# Editing a minibinder against N-formylglutamate amidohydrolase

The target is N-formylglutamate amidohydrolase from Methyloceanibacter marginalis.

Target sequence: MEAGIAAGKPPVILSVHSFTQAWKGVPRPWSAAVLWDKDPRLPLPLLKALHTIPGAEIGDNVPYSGQLKGDTLYRHATLRGLAHALVEVRQDLILAAEGQAEWGAHLARVLNDVLRAAPGLHRIEHHGSNTGACCGKDHDHG

Starting binder sequence: GVVLIEIEDLRGKTYIVAVDFDGAREERLDGDDDARVSVEFDAKTRTATITFRDIIARHPFDYLN

A model of the two together, with the target as the first chain:
């Protein structure tokens, strides 16, 4: 997973997951969402492009931010300053083959547009994290 | 440049694909042998296009059973 990080242009990291239609009794209205921490380079263009999907309601860090969502790749991206984002699609929309094909096409169009157009995605930039443990705890309120 | 795409299916299994957007090729790095991501290069327009074939497991209802 480290190809391209140490020797050349840094990679961009994208995760594609899914979320349940409801959580703890609360329905989720979004068709898809972008979960992200502090690095806006990939999430913001993705959100903009996702909003072009007809009829889709797009979430932005809902219900909570993505600072600790992913596993190894997400954590490595944050620590190494790689552009990254987590896109999730609501599971009921992709349970059948037709929905999988439709959302596959949506995601492909969105990603191809963003990856071609967005400058600076392949640079190391350190934006910190919302975890609190690395960014200070108790300033300005004490 | 390279894009690492991690796809998690409905059963929680992950698939990792490295996509060389400039070279119009992909390489599956981890997970099932099924191709979930491919790249097509149009030499005339000099563009690469990422395609998703199946972003979720072949049996999306398995977790309901």
């Amino acid at each position: 997973m480290e190809a391209g990080i140490a020797a050349g242009k840094p990679p961009v990291i994208l995760s594609v997951h899914s979320f349940t239609q409801a959580w703890k009794g609360v329905p989720r209205p979004w068709s898809a969402a972008v979960l992200w921490d502090k690095d806006p380079r990939l999430p913001l263009p993705l959100l903009k492009a996702l909003h072009t999907i007809p009829g889709a309601e797009i979430g932005d860090n809902v219900p909570y931010s993505g600072q600790l969502k992913g596993d190894t790749l997400y954590r490595h991206a944050t620590l190494r300053g790689l552009a990254h984002a987590l896109v999730e699609v609501r599971q009921d929309l992709i349970l059948a083959a037709e929905g999988q094909a439709e959302w596959g096409a949506h995601l492909a169009r969105v990603l191809n547009d963003v990856l071609r157009a967005a400058p600076g995605l392949h640079r190391i930039e350190h934006h910190g994290s919302n975890t609190g443990a690395c960014c200070g705890k108790d300033h300005d309120h004490g | 440049g390279v894009v690492l795409i991690e796809i998690e299916d409905l059963r929680g299994k992950t698939y990792i694909v490295a996509v060389d957007f400039d070279g119009a090729r992909e390489e599956r790095l981890d997970g099932d042998d099924d191709a979930r991501v491919s790249v097509e290069f149009d030499a005339k327009t000099r563009t690469a296009t990422i395609t998703f074939r199946d972003i979720i497991a072949r049996h999306p209802f398995d977790y309901l059973n």

All structures and binding outcomes here are predictions from modeled target–binder complexes, not measurements.

## Step 1: p.Glu8Trp

Compared with the starting binder, the first working design, does p.Glu8Trp improve predicted binding? No, it declines sharply.

Binder Glu8, in the first strand, forms a backbone-to-backbone hydrogen bond with target Val16, and both lies against and hydrogen-bonds to target His17. With tryptophan, the binder has no reliable placement on the target. The bulky ring may fit poorly where the two strands pair. Glu8 stays.

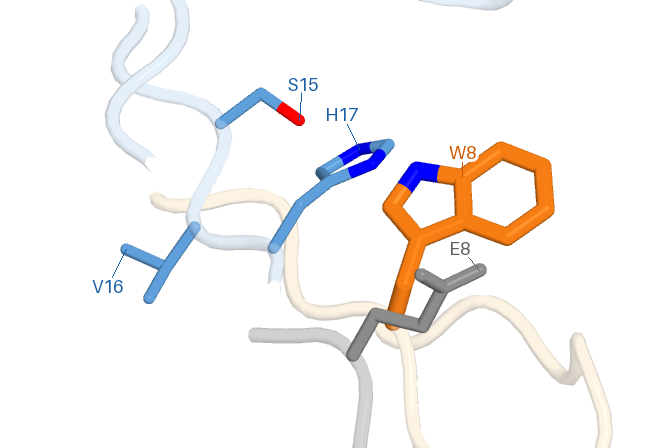
The p.Glu8Trp edit, with the old side chain in gray, the new one in orange, and target Ser15, Val16 and His17 in blue. Here and below, any dashes link polar atoms that lie close in one sampled model; the text follows the consensus of the predictions, so the two can differ.

## Step 2: p.Leu10His

How does p.Leu10His affect binding? It is predicted to impair binding severely.

Binder Leu10 sits in a loop and rests against target Gln91, a helix residue. The histidine variant's position is too uncertain for contacts to be assigned. A flat, polar ring is probably a poor substitute for an aliphatic side chain here, and the edit is dropped.

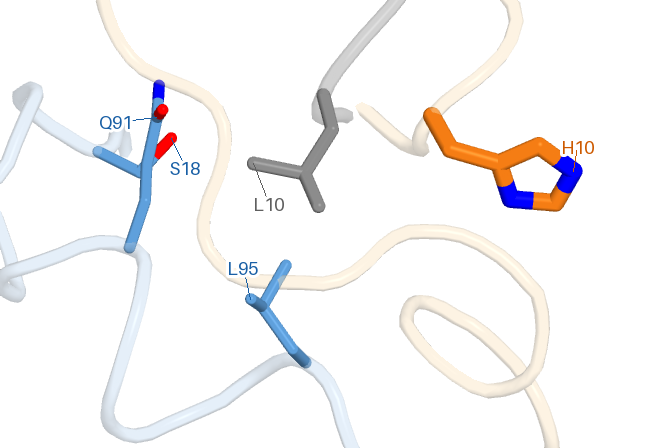
The p.Leu10His variant laid onto the earlier pose, with target Ser18, Gln91 and Leu95.

## Step 3: p.His59Phe

What does p.His59Phe do to predicted affinity? It lowers it greatly.

Binder His59 is a loop residue with no consistent target contact, yet replacing it leaves the complex without a dependable arrangement. The contacts do not explain this. Phenylalanine lacks histidine's hydrogen-bonding nitrogens, which might matter within the binder itself. His59 stays.

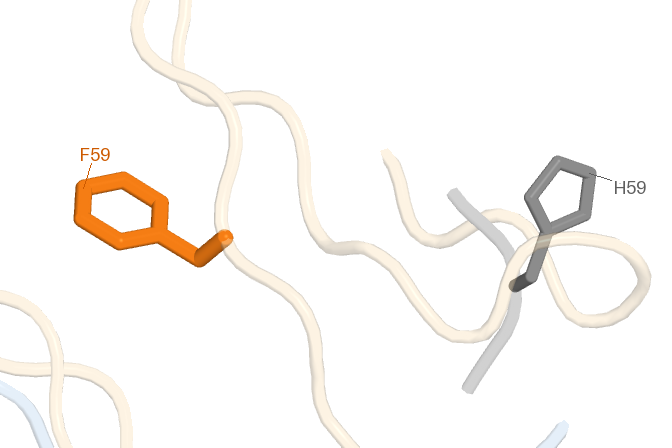
The p.His59Phe variant laid onto the earlier pose, with no target residue close enough to draw.

## Step 4: p.Glu8Tyr/p.Phe52Trp

True or false: p.Glu8Tyr/p.Phe52Trp is predicted to bind less tightly than the working design? True, far less tightly.

Binder Glu8 engages target Val16 and His17, while binder Phe52, in the fifth strand, lies against target Gly104 and Leu107. Glycine leaves room on a helix surface for a ring, though perhaps not one as large as tryptophan's. The variant cannot be placed reliably, and either edit could be responsible. Neither is kept.

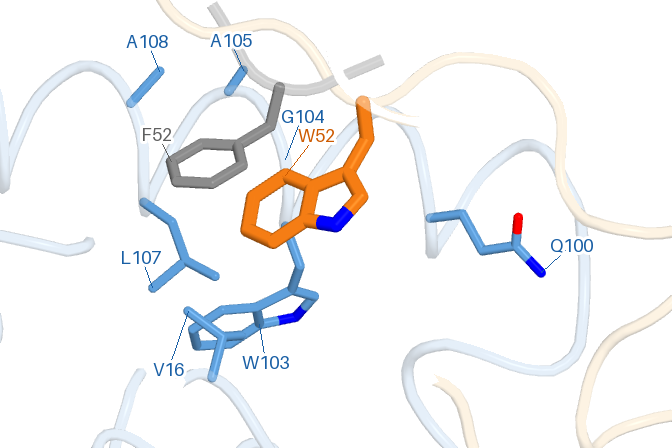
The p.Phe52Trp edit laid onto the earlier pose, with target residues including Trp103, Gly104 and Leu107.

## Step 5: p.Val3Pro/p.Glu8Asp

Does p.Val3Pro/p.Glu8Asp improve on the working design? No, predicted binding falls steeply.

Binder Val3 makes hydrophobic contact with target Val12 and Leu115. Proline lacks a backbone NH and tends to distort strands, while aspartate keeps the charge of binder Glu8 but has less reach toward target His17. Either change could explain why no trustworthy binding mode emerges. Both are discarded.

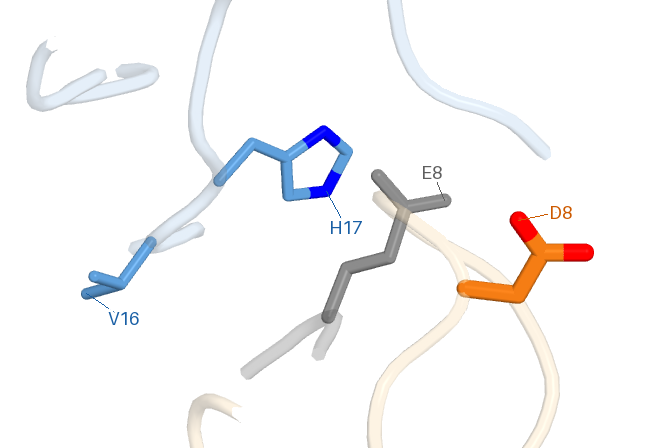
The p.Glu8Asp edit laid onto the earlier pose, with target Val16 and His17.

## Step 6: p.Leu10Tyr

What effect does p.Leu10Tyr have on binding? It greatly impairs modeled binding.

Where binder Leu10 meets target Gln91 in the working design, the tyrosine variant has no well-defined interface. Histidine and tyrosine both fare badly, which suggests that this site suits a branched, nonpolar side chain better than a ring bearing polar atoms. Leu10 stays.

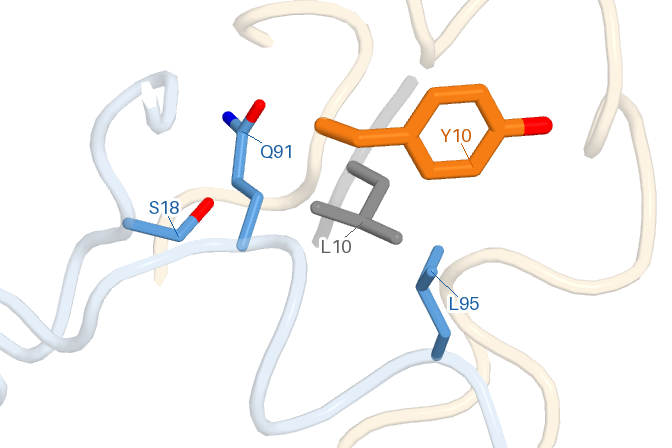
The p.Leu10Tyr edit, with target Ser18, Gln91 and Leu95.

## Step 7: p.Leu29Arg

What does p.Leu29Arg do to the binder's expected affinity? It lowers it.

Binder Leu29, in a loop, touches target Met1, a pairing of two hydrophobic residues. With arginine, the binder's placement becomes uncertain. A long, charged side chain is plausibly a poorer partner for methionine, and the working design is unchanged.

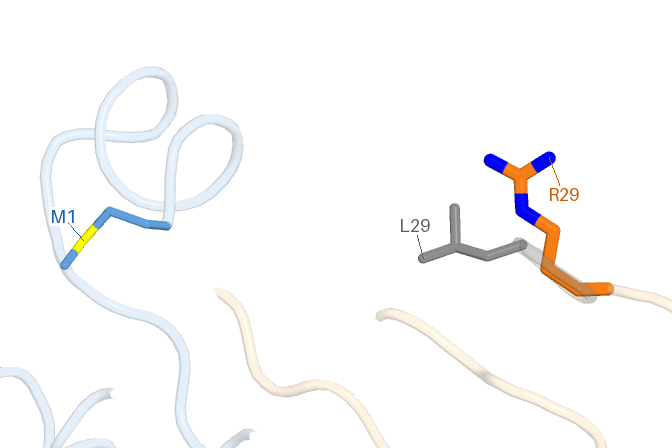
The p.Leu29Arg edit, with target Met1.

## Step 8: p.Ala48Leu/p.Pro60Gln

True or false: p.Ala48Leu/p.Pro60Gln is predicted to bind less tightly than the working design? False; it is predicted to bind more tightly.

In the fifth strand, binder Ala48 only grazes target Asn112, whereas Leu48 makes a backbone hydrogen bond to it. Nearby, binder Arg46 gains a backbone hydrogen bond to target Arg116, and binder Ile50 settles against target Ala108. Binder loop position 60 has no consistent target contact with either residue in this comparison.

The larger leucine may help seat the strand along the target helix, while removing proline may relax the loop. Since the edits come together, neither can take sole credit. Both enter the working design.

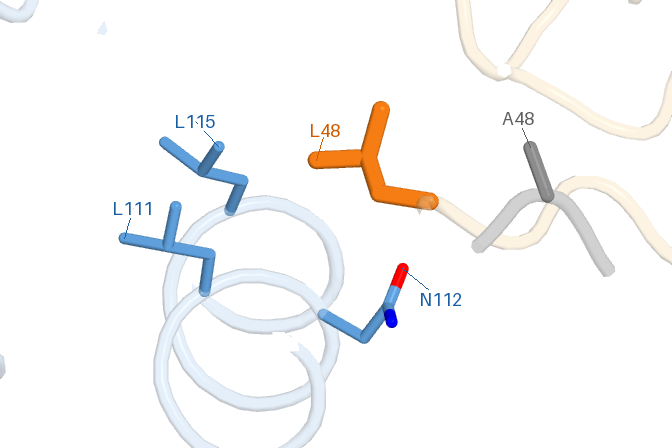
The p.Ala48Leu edit, with the old binder laid onto the new pose beside target Leu111, Asn112 and Leu115.

## Step 9: p.Val2Gln/p.Leu48Glu

Is predicted binding improved by p.Val2Gln/p.Leu48Glu? No, it declines greatly.

In the working design, binder Val2 touches target Ile5 and pairs its backbone with target Val12, while binder Leu48 bonds to target Asn112. The variant has no dependable placement. Both edits trade hydrophobic side chains for polar ones, possibly unsettling two interface strands, but their effects cannot be separated. Neither is kept.

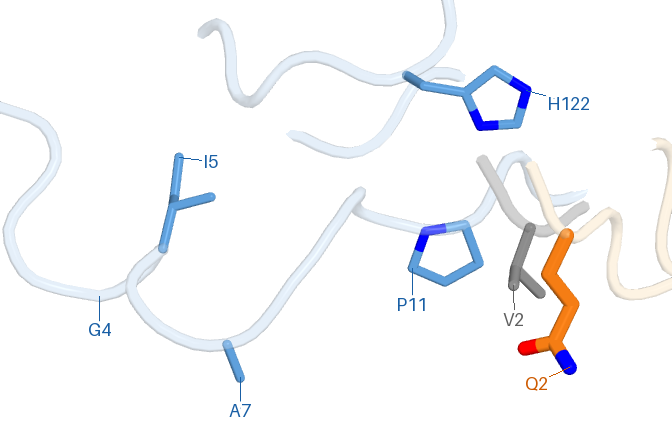
The p.Val2Gln edit, with target Gly4, Ile5, Ala7, Pro11 and His122.

## Step 10: p.Val2Ile

How does p.Val2Ile change binding? It enhances predicted binding.

Binder Ile2 keeps the backbone pairing with target Val12, though it no longer rests against target Ile5. Elsewhere, binder Leu10 gains contact with target Leu95, binder Glu8 loses its hydrogen bond to target His17, and binder Ile50 loses contact with target Leu111.

Like valine, isoleucine is hydrophobic, beta-branched and well suited to strands. It may shift how the binder sits, although this mixed exchange of contacts does not clearly explain the gain. The edit joins the working design.

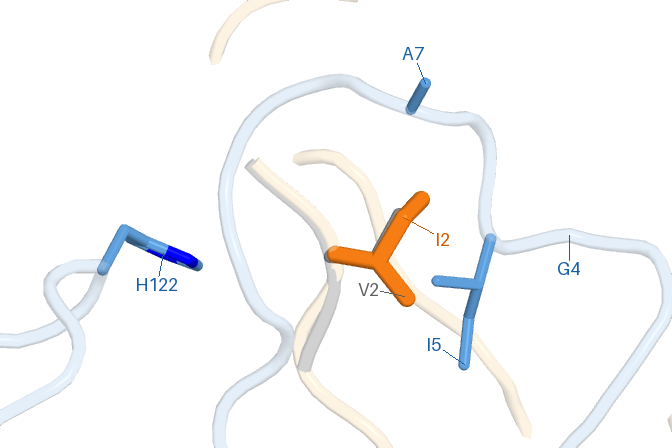
The p.Val2Ile edit, with target Gly4, Ile5, Ala7 and His122.

## Step 11: p.Gln60Pro/p.Leu64Pro

What does p.Gln60Pro/p.Leu64Pro do to computed affinity? It lowers it sharply.

Binder Gln60 now brushes target Leu95, and restoring proline removes that touch. Binder Pro64 lies against target Trp23, which binder Leu64 only skims. Binder Glu8 regains its hydrogen bond to target His17, and binder Phe52 and Ile55 gain contacts with target Trp103 and Ile94, respectively.

However, binder Ile7 loses target Val16, and binder Leu10 loses target Ile94 and Leu95. These hydrophobic contacts may matter more than those gained, or the prolines may strain the loop. Both edits are dropped.

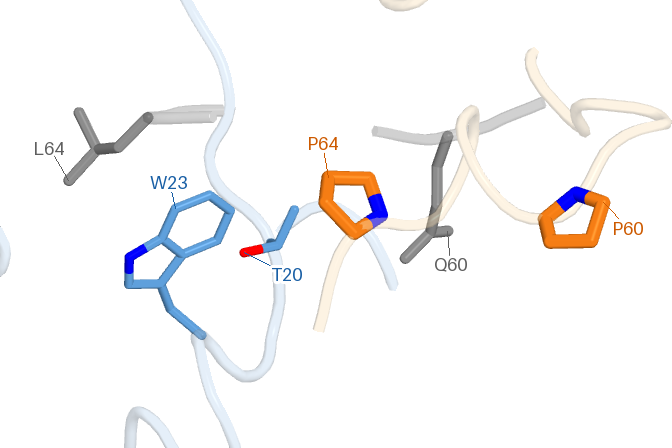
The p.Gln60Pro/p.Leu64Pro edits, with the old binder laid onto the new pose beside target Thr20 and Trp23.

## Step 12: p.Glu8Gln/p.Ile16Thr

True or false: p.Glu8Gln/p.Ile16Thr is expected to bind less tightly than the working design? True, predicted binding is weaker.

Binder Gln8 keeps the backbone pairing with target Val16 and the contact with target His17. Binder position 16, in the second strand, has no consistent target contact before or after, and binder Asp54 gains a backbone hydrogen bond to target Gln100. The contacts do not explain the decline, which might reflect lost charge at position 8 or altered packing within the binder. Neither edit is kept.

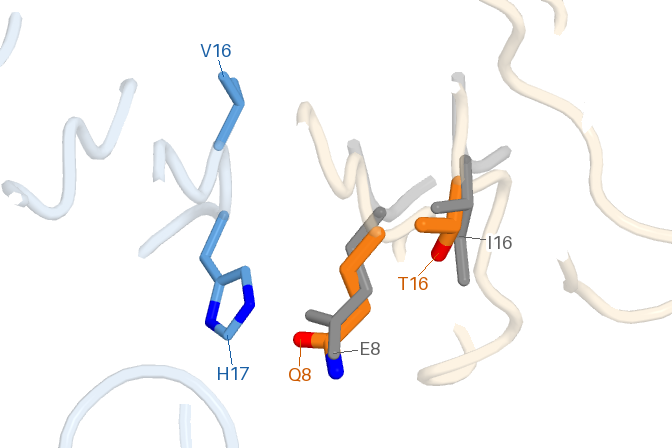
The p.Glu8Gln/p.Ile16Thr edits, with target Val16 and His17.

## Step 13: p.Phe61Met

Does p.Phe61Met improve binding over the working design? No, modeled binding declines.

Binder Phe61, in a loop, lightly touches target Gln91, while methionine makes no lasting contact. So faint a contact is a thin explanation, and the rigid ring may also support the loop better than flexible methionine does. Phe61 stays.

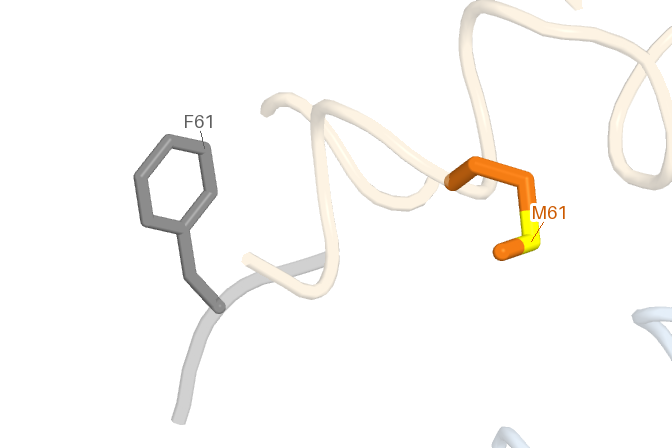
The p.Phe61Met edit, with the old binder laid onto the new pose and no target residue near enough to draw.

## Step 14: p.Glu8Gln

What effect does p.Glu8Gln have alone? It severely impairs predicted binding.

Binder Gln8 again preserves the contacts with target Val16 and His17, but binder Arg53 loses its backbone hydrogen bond to target Gln100. Glutamine is close to glutamate in size but neutral, so charge may matter here. The decline is larger than in step 12, suggesting that the cost depends on the rest of the binder. Glu8 stays.

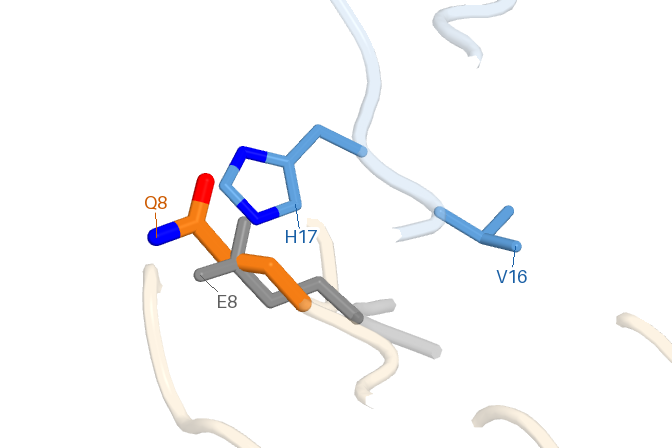
The p.Glu8Gln edit, with target Val16 and His17.

## Step 15: p.Leu64Pro

What does p.Leu64Pro alone do to predicted affinity? It lowers it greatly.

Binder Leu64 grazes target Trp23, and this time proline has no consistent contact. Because the step 11 variant also fares badly while touching that tryptophan, restriction of the binder's backbone is a likelier shared cause than loss of the contact. The edit is discarded.

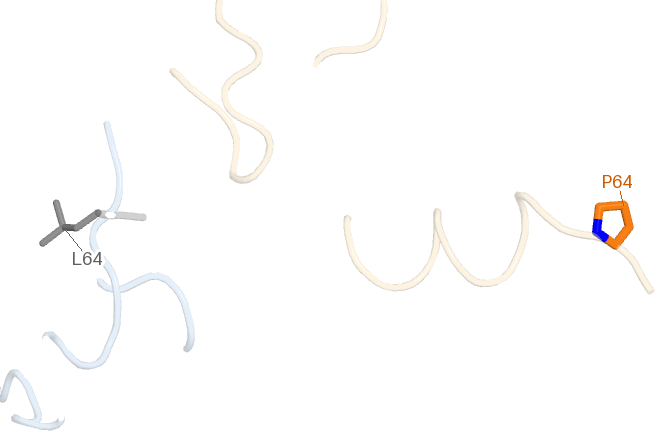
The p.Leu64Pro edit, with the old binder laid onto the new pose and no target residue within drawing range.

## Step 16: p.Ile55Leu/p.Ala57Met

True or false: p.Ile55Leu/p.Ala57Met is predicted to bind less tightly than the working design? True, by a wide margin.

Binder Ile55, in a loop, skims target Leu95 and Gln100, while leucine holds no contact. Binder Ala57 brushes target Leu95, whereas methionine brushes target Gln100. Binder Leu10 also loses target Leu95, and binder Arg53 loses its hydrogen bond to target Gln100. Altered branching, added bulk or both may displace the loop. Neither edit is kept.

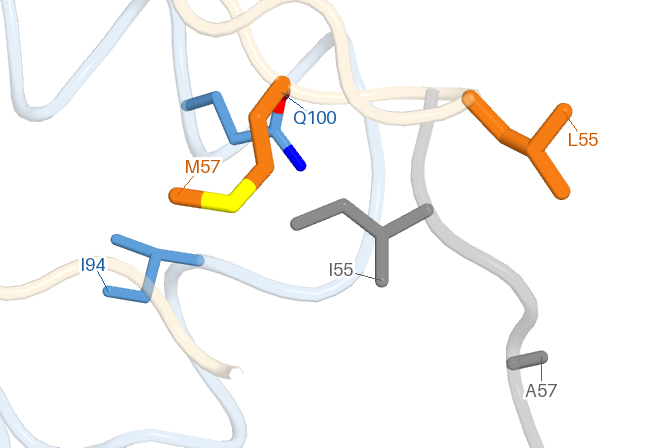
The p.Ile55Leu/p.Ala57Met edits, with the old binder laid onto the new pose beside target Ile94 and Gln100.

## The design with p.Val2Ile/p.Ala48Leu/p.Pro60Gln

The best design overall carries the edits from steps 8 and 10. Its predicted binding is far better than the starting binder's, and its interface is modeled with confidence.

Final binder sequence: GIVLIEIEDLRGKTYIVAVDFDGAREERLDGDDDARVSVEFDAKTRTLTITFRDIIARHQFDYLN

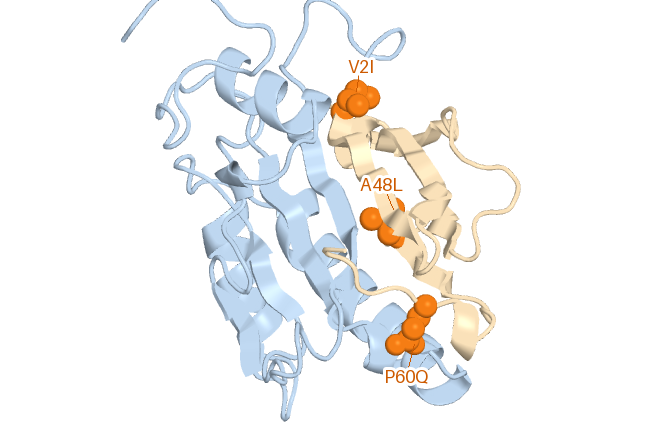
The whole final complex, with the target in pale blue, the binder in pale orange and the side chains changed by p.Val2Ile/p.Ala48Leu/p.Pro60Gln as orange spheres.

## What this target wants from a binder

The predictions favor a first strand whose backbone pairs with target Val12, Leu14 and Val16 through binder positions 2, 4, 6 and 8. Isoleucine does best of the residues tried at binder position 2, and glutamate at position 8. Hydrophobic binder residues Val3, Leu4 and Ile7 add packing, while binder Glu6 hydrogen-bonds to target Ser15 and His17.

Against the target's helices, the predictions favor nonpolar side chains. Binder Leu10 meets target Gln91, Ile94 and Leu95; binder Ile50 and Phe52 cover target Gly104 and Leu107; and binder Phe21 meets target Leu115 and Arg116. Binder Arg46, Leu48 and Arg53 add backbone hydrogen bonds. Several of these positions are never varied, and binder Leu48 and Gln60 are supported only as a pair.

On the binder, the predictions argue against tryptophan or glutamine at position 8, polar rings at 10, arginine at 29 and proline at 64. They also favor keeping binder His59 and Phe61, since even loop residues with little or no target contact can be costly to replace.